# A nanobody against a DUF4054 domain-containing protein

The nanobody covers a largely helical surface of a DUF4054 domain-containing protein from Enterobacterales. Leucines and aromatic rings dominate this patch, with a histidine among them and a glutamine in a neighboring loop.

Target sequence: MPKNQSLPAVSDFRREFPQFADPAKYPEAQIQFRLNLADELLTENVTGKKLFPYFAGLFVAHYMTLWAADSRAMLAGGPGGSTNGVQSSSPLTR

Starting nanobody: QLQLVESGGGLVQAGGSLRLSCTASGSSDAMGWFRQGPGKEREFVASILVISGLTYYADSVKGRFTISRDNAKNTLYLQMNSLKSEDTAVYYCAAINFSPGGGPTVHWGKGTRVTVSS

Co-folded model of the target and the binder:
Amino acid sequence: MPKNQSLPAVSDFRREFPQFADPAKYPEAQIQFRLNLADELLTENVTGKKLFPYFAGLFVAHYMTLWAADSRAMLAGGPGGSTNGVQSSSPLTR
Amino acid sequence: QLQLVESGGGLVQAGGSLRLSCTASGSSDAMGWFRQGPGKEREFVASILVISGLTYYADSVKGRFTISRDNAKNTLYLQMNSLKSEDTAVYYCAAINFSPGGGPTVHWGKGTRVTVSS
Repeated sequence: MPKNQSLPAVSDFRREFPQFADPAKYPEAQIQFRLNLADELLTENVTGKKLFPYFAGLFVAHYMTLWAADSRAMLAGGPGGSTNGVQSSSPLTR
Repeated sequence: QLQLVESGGGLVQAGGSLRLSCTASGSSDAMGWFRQGPGKEREFVASILVISGLTYYADSVKGRFTISRDNAKNTLYLQMNSLKSEDTAVYYCAAINFSPGGGPTVHWGKGTRVTVSS
């Protein structure tokens, strides 16, 4: 059970952030993990109940973007991911 | 220590346009616009993720408002077109950092007032 009653489900997140709709590209487990982190780190008492789902969604979208960038770098460059043809961006994004 | 300074608010007739600006003194992971109308709770308007450039809009403003960011000026914009009286509010810039070590933080600007007259 989430600590915050207004925490989005994965389906809610994908609907509001349709760039993450493809489960082959953005697996449910990765989104759920970051929703659980948002539930731990954000509170409705700080954001307000009405705004909480938007902040939680932004949190998840931010870290899914970072996760996807690492995954693409790994697929393009092999193990490690950060050393491939995006060398100028990978070392600088750390 | 992060400072946000909004500008561009004012009085405008319904159907008109305004552009809001918000200059940030430092970096953030996401930025957004929120608004609070008379006697109402603060509500989400639009947001942008800094790294990806992805944008999100409240249903009530889709197609009328456009959020954008100038990375060189560290400035967030909200282009508001086809304004309605319901858009009357104080508009707040927000900067959000998603720190894994210290927990996420939200910084708010002082707000800029938009009044849409009929």

Every structure and outcome here comes from computation rather than measurement. Numbering is sequential along each chain, not an antibody scheme. Each mutant is built on the running best and compared with it, and only improvements carry forward.

## 1. Phe98→Leu

Binder Phe98 touches target Leu58, Phe59, His62 and Tyr63. What happens with leucine in its place?

Predicted stability is about the same, so Phe98 stays. Leucine still meets Phe59 and His62 and keeps a backbone hydrogen bond to Tyr63, apparently enough to stand in for the ring.

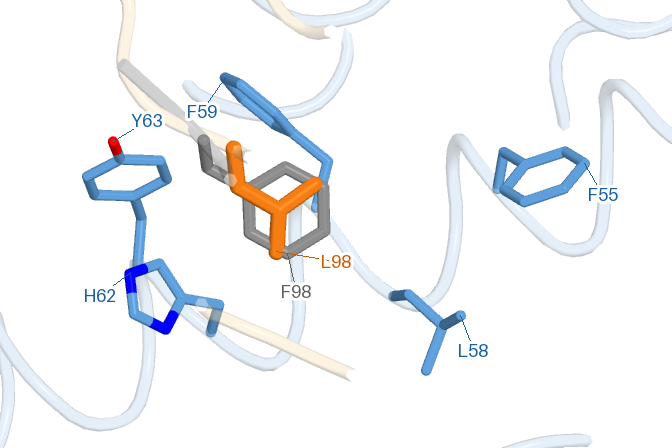
Phe98→Leu beside target Phe59, His62 and Tyr63, with the old side chain gray, the new one orange and target residues blue. Throughout, dashed lines are the polar contacts of just the one model drawn; the text follows the consensus of the predictions, so the two can differ.

## 2. Asp29→Ser

Binder Asp29 rests against target His62. How does a small, uncharged serine compare?

The prediction hardly moves, and Asp29 remains. Serine only grazes His62, suggesting that neither the charge nor the closer contact contributes much.

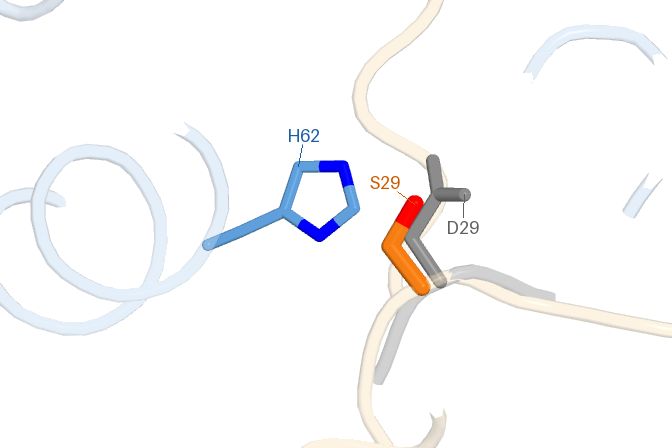
Asp29→Ser beside target His62.

## 3. Asp29→Tyr

What if the same aspartate, next to target His62, becomes tyrosine?

This mutation is predicted to destabilize the complex. No reliable binding arrangement emerges, so contacts cannot explain the result. Since serine is tolerated, bulk may be the problem.

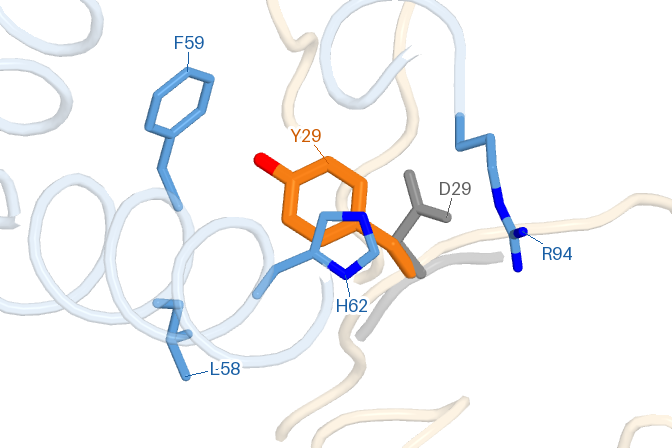
Asp29→Tyr with target Leu58, Phe59 and His62.

## 4. Leu54→Phe

Binder Leu54 lies against target loop residues Gln19 and Phe20. What does phenylalanine do here?

It is predicted to stabilize the complex and joins the running best. Phe54 keeps Gln19 but loses Phe20, while binder Ile51 gains contact with target Thr65 and Leu66. The benefit may come partly from how the surrounding binder loop settles.

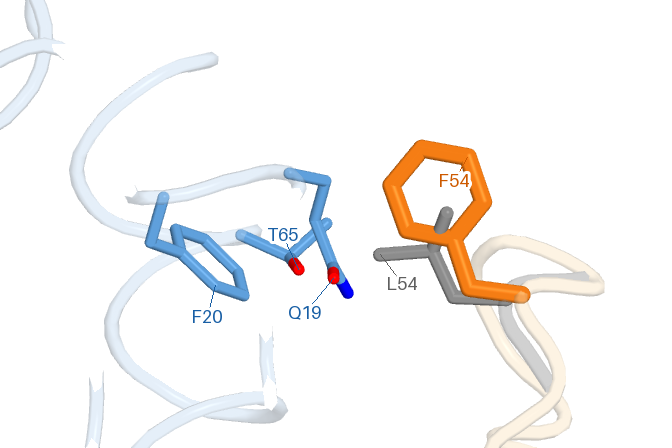
Leu54→Phe with target Gln19, Phe20 and Thr65.

## 5. Phe98→Ile

How does isoleucine fare in place of binder Phe98, among target Leu58, Phe59, His62 and Tyr63?

A large destabilization is predicted, and the mutant cannot be placed on the target with confidence. Leucine, of equal size, is tolerated in the starting design, so shape is the likelier cause: isoleucine branches right beside the backbone and may distort the loop.

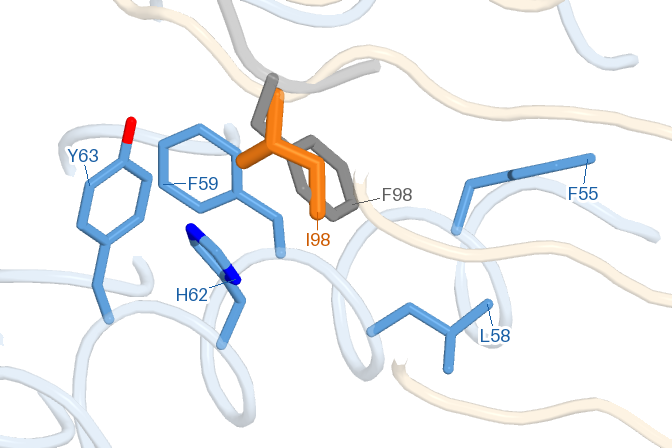
Phe98→Ile with target Leu58, Phe59, His62 and Tyr63.

## 6. Gly102→Leu

Binder Gly102 has no consistent contact with the target. What follows from giving it a leucine side chain?

Computed stability is essentially unchanged, and glycine stays. Leucine finds no lasting partner either, so its added hydrophobic surface probably goes unused.

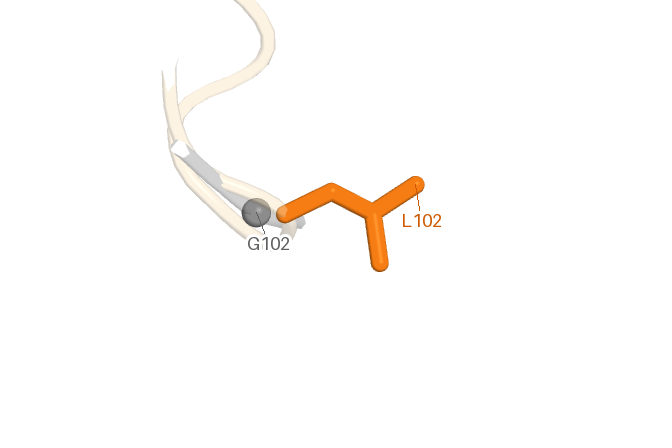
Gly102→Leu, with no target residue near enough to draw.

## 7. Ile51→Val

In the running best, binder Ile51 leans on target Thr65 and Leu66. What is the effect of valine, one carbon smaller?

The substitution is predicted to destabilize the complex. Valine makes no persistent target contact, which suggests that isoleucine's extra length is what reaches the helix.

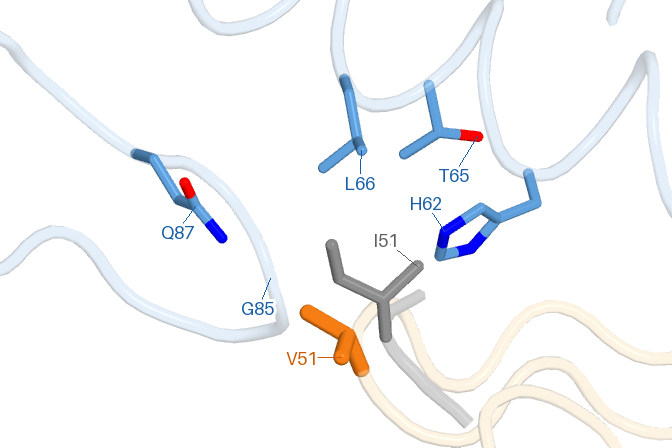
Ile51→Val with target His62, Thr65 and Leu66.

## 8. Val106→Ala

Binder Val106 sits against target Phe55. How does alanine compare?

The modelled complex is destabilized. Alanine still touches Phe55 but probably covers less of its ring. A hydrogen bond between binder Tyr56 and target Gln19 also disappears, which may add to the cost.

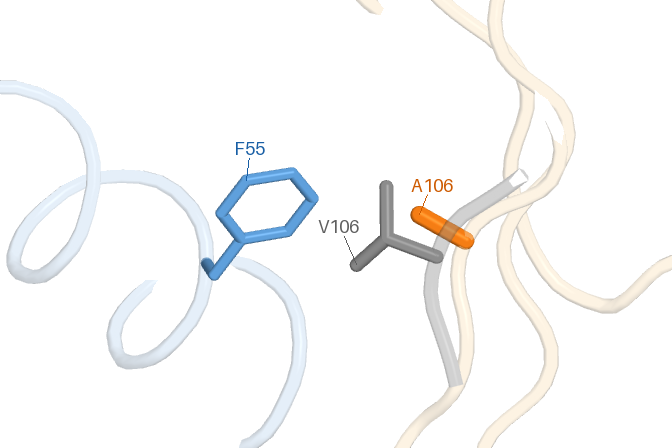
Val106→Ala beside target Phe55.

## 9. Phe54→Arg

Binder Phe54 contacts the target's polar Gln19. What happens when it becomes arginine?

Arginine is predicted to destabilize the complex. It too touches Gln19, so contacts alone do not explain the difference. A rigid ring may lie against glutamine more favorably than a flexible, charged chain.

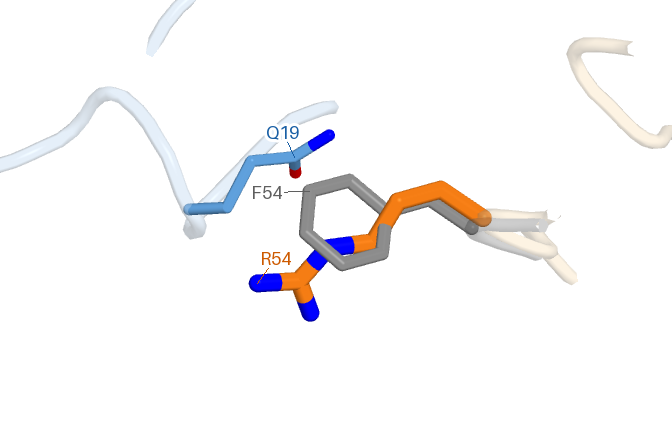
Phe54→Arg beside target Gln19.

## 10. Gly103→Lys

Binder Gly103 lacks a regular partner on the target. What does lysine change?

Stabilization is predicted, and this mutant becomes the running best. Lys103 only brushes target Leu41, too little to explain the gain clearly. Replacing glycine may also restrain the loop in a useful shape.

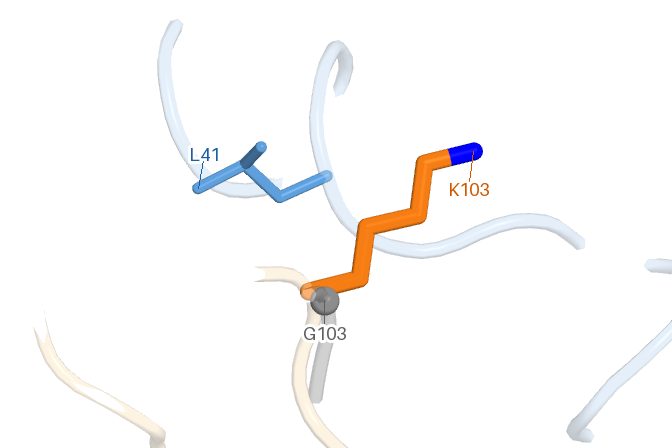
Gly103→Lys beside target Leu41.

## 11. Val106→Trp

What if binder Val106, on target Phe55, grows into tryptophan?

The complex is predicted to be about as stable as before, so valine remains. Tryptophan keeps Phe55 and also reaches target Leu42, Val46 and Thr47. The cost of accommodating its bulk may cancel the extra packing.

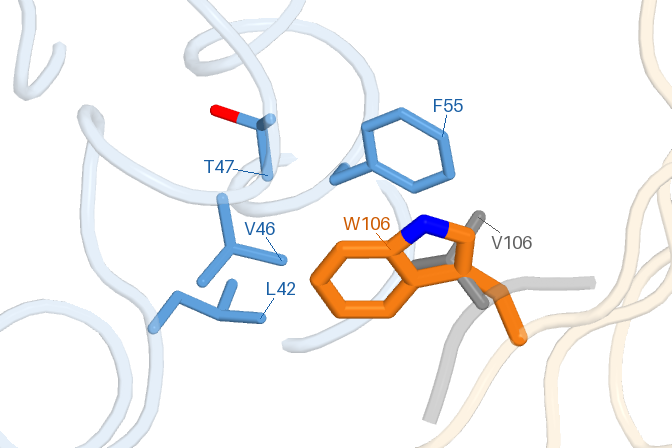
Val106→Trp with target Leu42, Val46, Thr47 and Phe55.

## 12. Phe98→Tyr

Binder Phe98 meets target Leu58, Phe59, His62 and Tyr63, with a backbone hydrogen bond to the last. What does adding a hydroxyl do?

Tyrosine is predicted to stabilize the complex and is carried forward. It lies against Phe59, His62 and Tyr63, and exchanges the earlier hydrogen bond for bonds to the backbone of Leu58 and Phe59. These plausibly anchor a ring that already fits. Elsewhere, binder Lys103 settles onto target Leu41, while binder Ala30 and Trp108 lose contact with target Leu58 and Leu51, respectively.

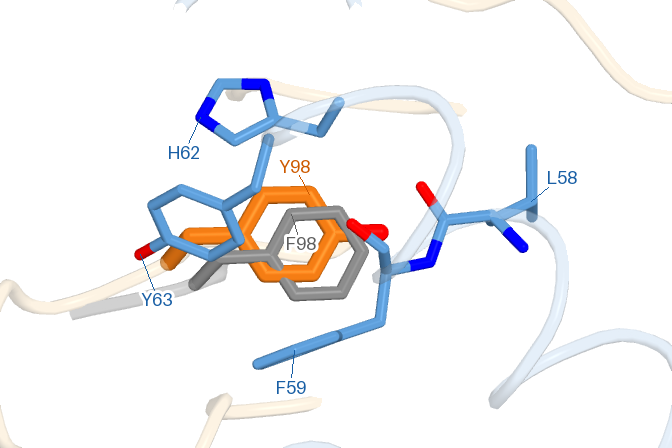
Phe98→Tyr with target Leu58, Phe59, His62 and Tyr63.

## 13. Pro104→Met

Binder Pro104 nestles against target Leu41, Leu42 and Phe59. How does methionine fare?

The prediction is a destabilized complex. Methionine keeps Leu42 but trades Leu41 and Phe59 for target Phe55. Binder Lys103 also leaves Leu41, although binder Glu41 picks up target Lys50. Proline's rigidity probably holds this stretch against the hydrophobic patch.

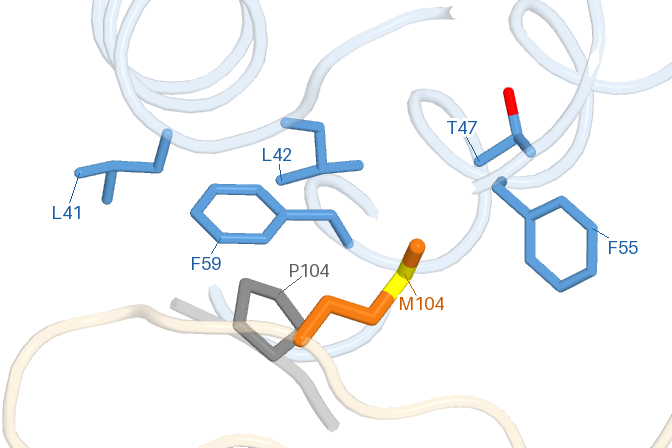
Pro104→Met with target Leu41, Leu42, Phe55 and Phe59.

## 14. Lys103→Gly

Binder Lys103 now rests on target Leu41. With Tyr98 present, what does returning to glycine do?

The reversal is predicted to destabilize the complex. Glycine scarcely reaches Leu41, consistent with lysine contributing through its hydrocarbon stem, a less flexible backbone, or both.

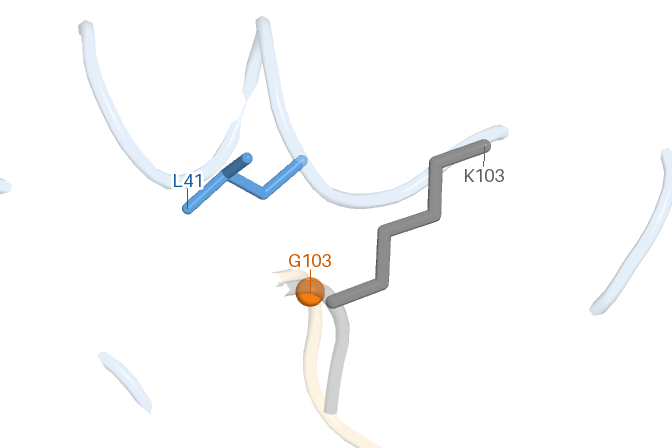
Lys103→Gly beside target Leu41.

## 15. Tyr56→Glu

Binder Tyr56 touches target Phe17, Gln19 and Leu58. What results from putting glutamate there?

Glutamate is expected to destabilize the complex. Of those partners it keeps only Phe17, and its negative charge lies near target Glu16. Repulsion and lost packing probably outweigh the new contacts of binder Leu49 with Leu58 and binder Phe54 with target Phe20.

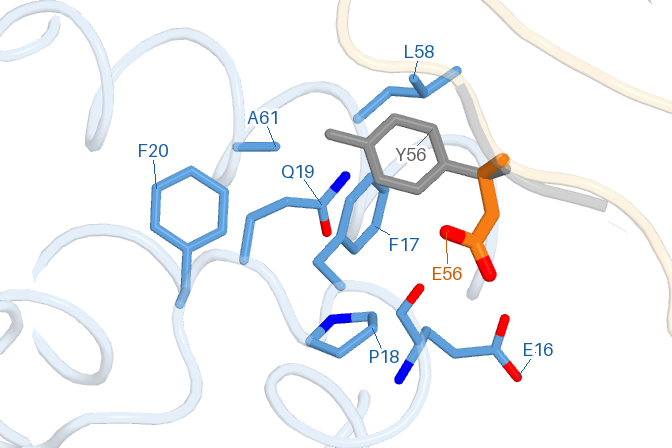
Tyr56→Glu with target Glu16, Phe17, Gln19 and Leu58.

## 16. Phe54→Leu

Binder Phe54 still lies on target Gln19. How does leucine compare in the present running best?

Restoring it is predicted to destabilize the complex. Leucine touches Gln19 and target Phe20, and binder Leu49 gains target Leu58. However, binder Ile51 loses target Thr65 and binder Lys103 loses target Leu41, again suggesting that Phe54 supports packing beyond its own site.

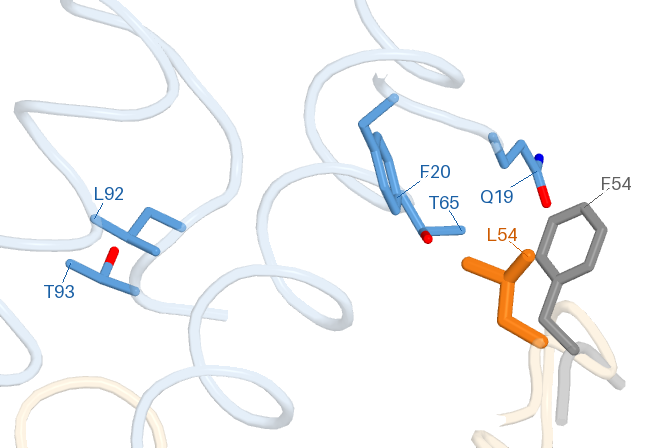
Phe54→Leu with target Gln19, Phe20 and Thr65.

## What this target wants from a binder

The best design in the series carries Leu54→Phe, Gly103→Lys and Phe98→Tyr. Together they are predicted to stabilize the complex greatly relative to the start, with moderate confidence in the modelled interface.

Final nanobody: QLQLVESGGGLVQAGGSLRLSCTASGSSDAMGWFRQGPGKEREFVASILVISGFTYYADSVKGRFTISRDNAKNTLYLQMNSLKSEDTAVYYCAAINYSPGGKPTVHWGKGTRVTVSS

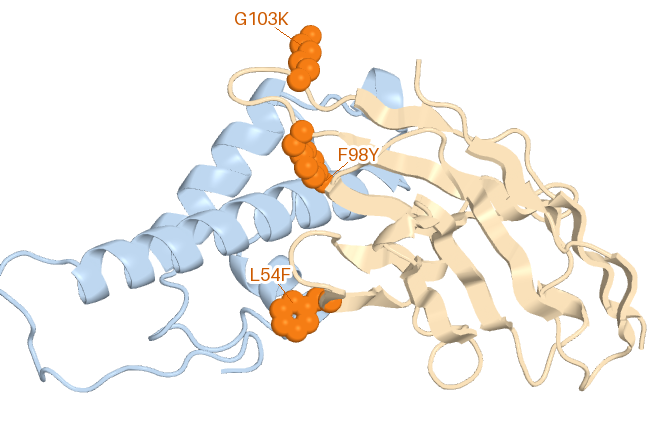
The whole final complex, with the target pale blue, the binder pale orange and side chains that differ from the start as orange spheres.

The predictions favor tyrosine at binder position 98, packed against target Phe59, His62 and Tyr63 and hydrogen-bonded to the helix backbone. They also favor aromatic binder residues at 54 and 56 around target Gln19, and the reach of binder Ile51 toward target Thr65 and Leu66. Binder Lys103 and Pro104 suit the patch around target Leu41. Position 106 does best with at least valine's bulk against target Phe55, which binder Phe34, Ile96 and Trp108 also cover.

On the binder, the predictions argue most strongly against isoleucine at 98. They also disfavor tyrosine at 29, shorter side chains at 51 and 106, leucine or arginine at 54, glutamate at 56, glycine at 103 and methionine at 104. Extra hydrophobic bulk at 102 or 106 brings no computed gain.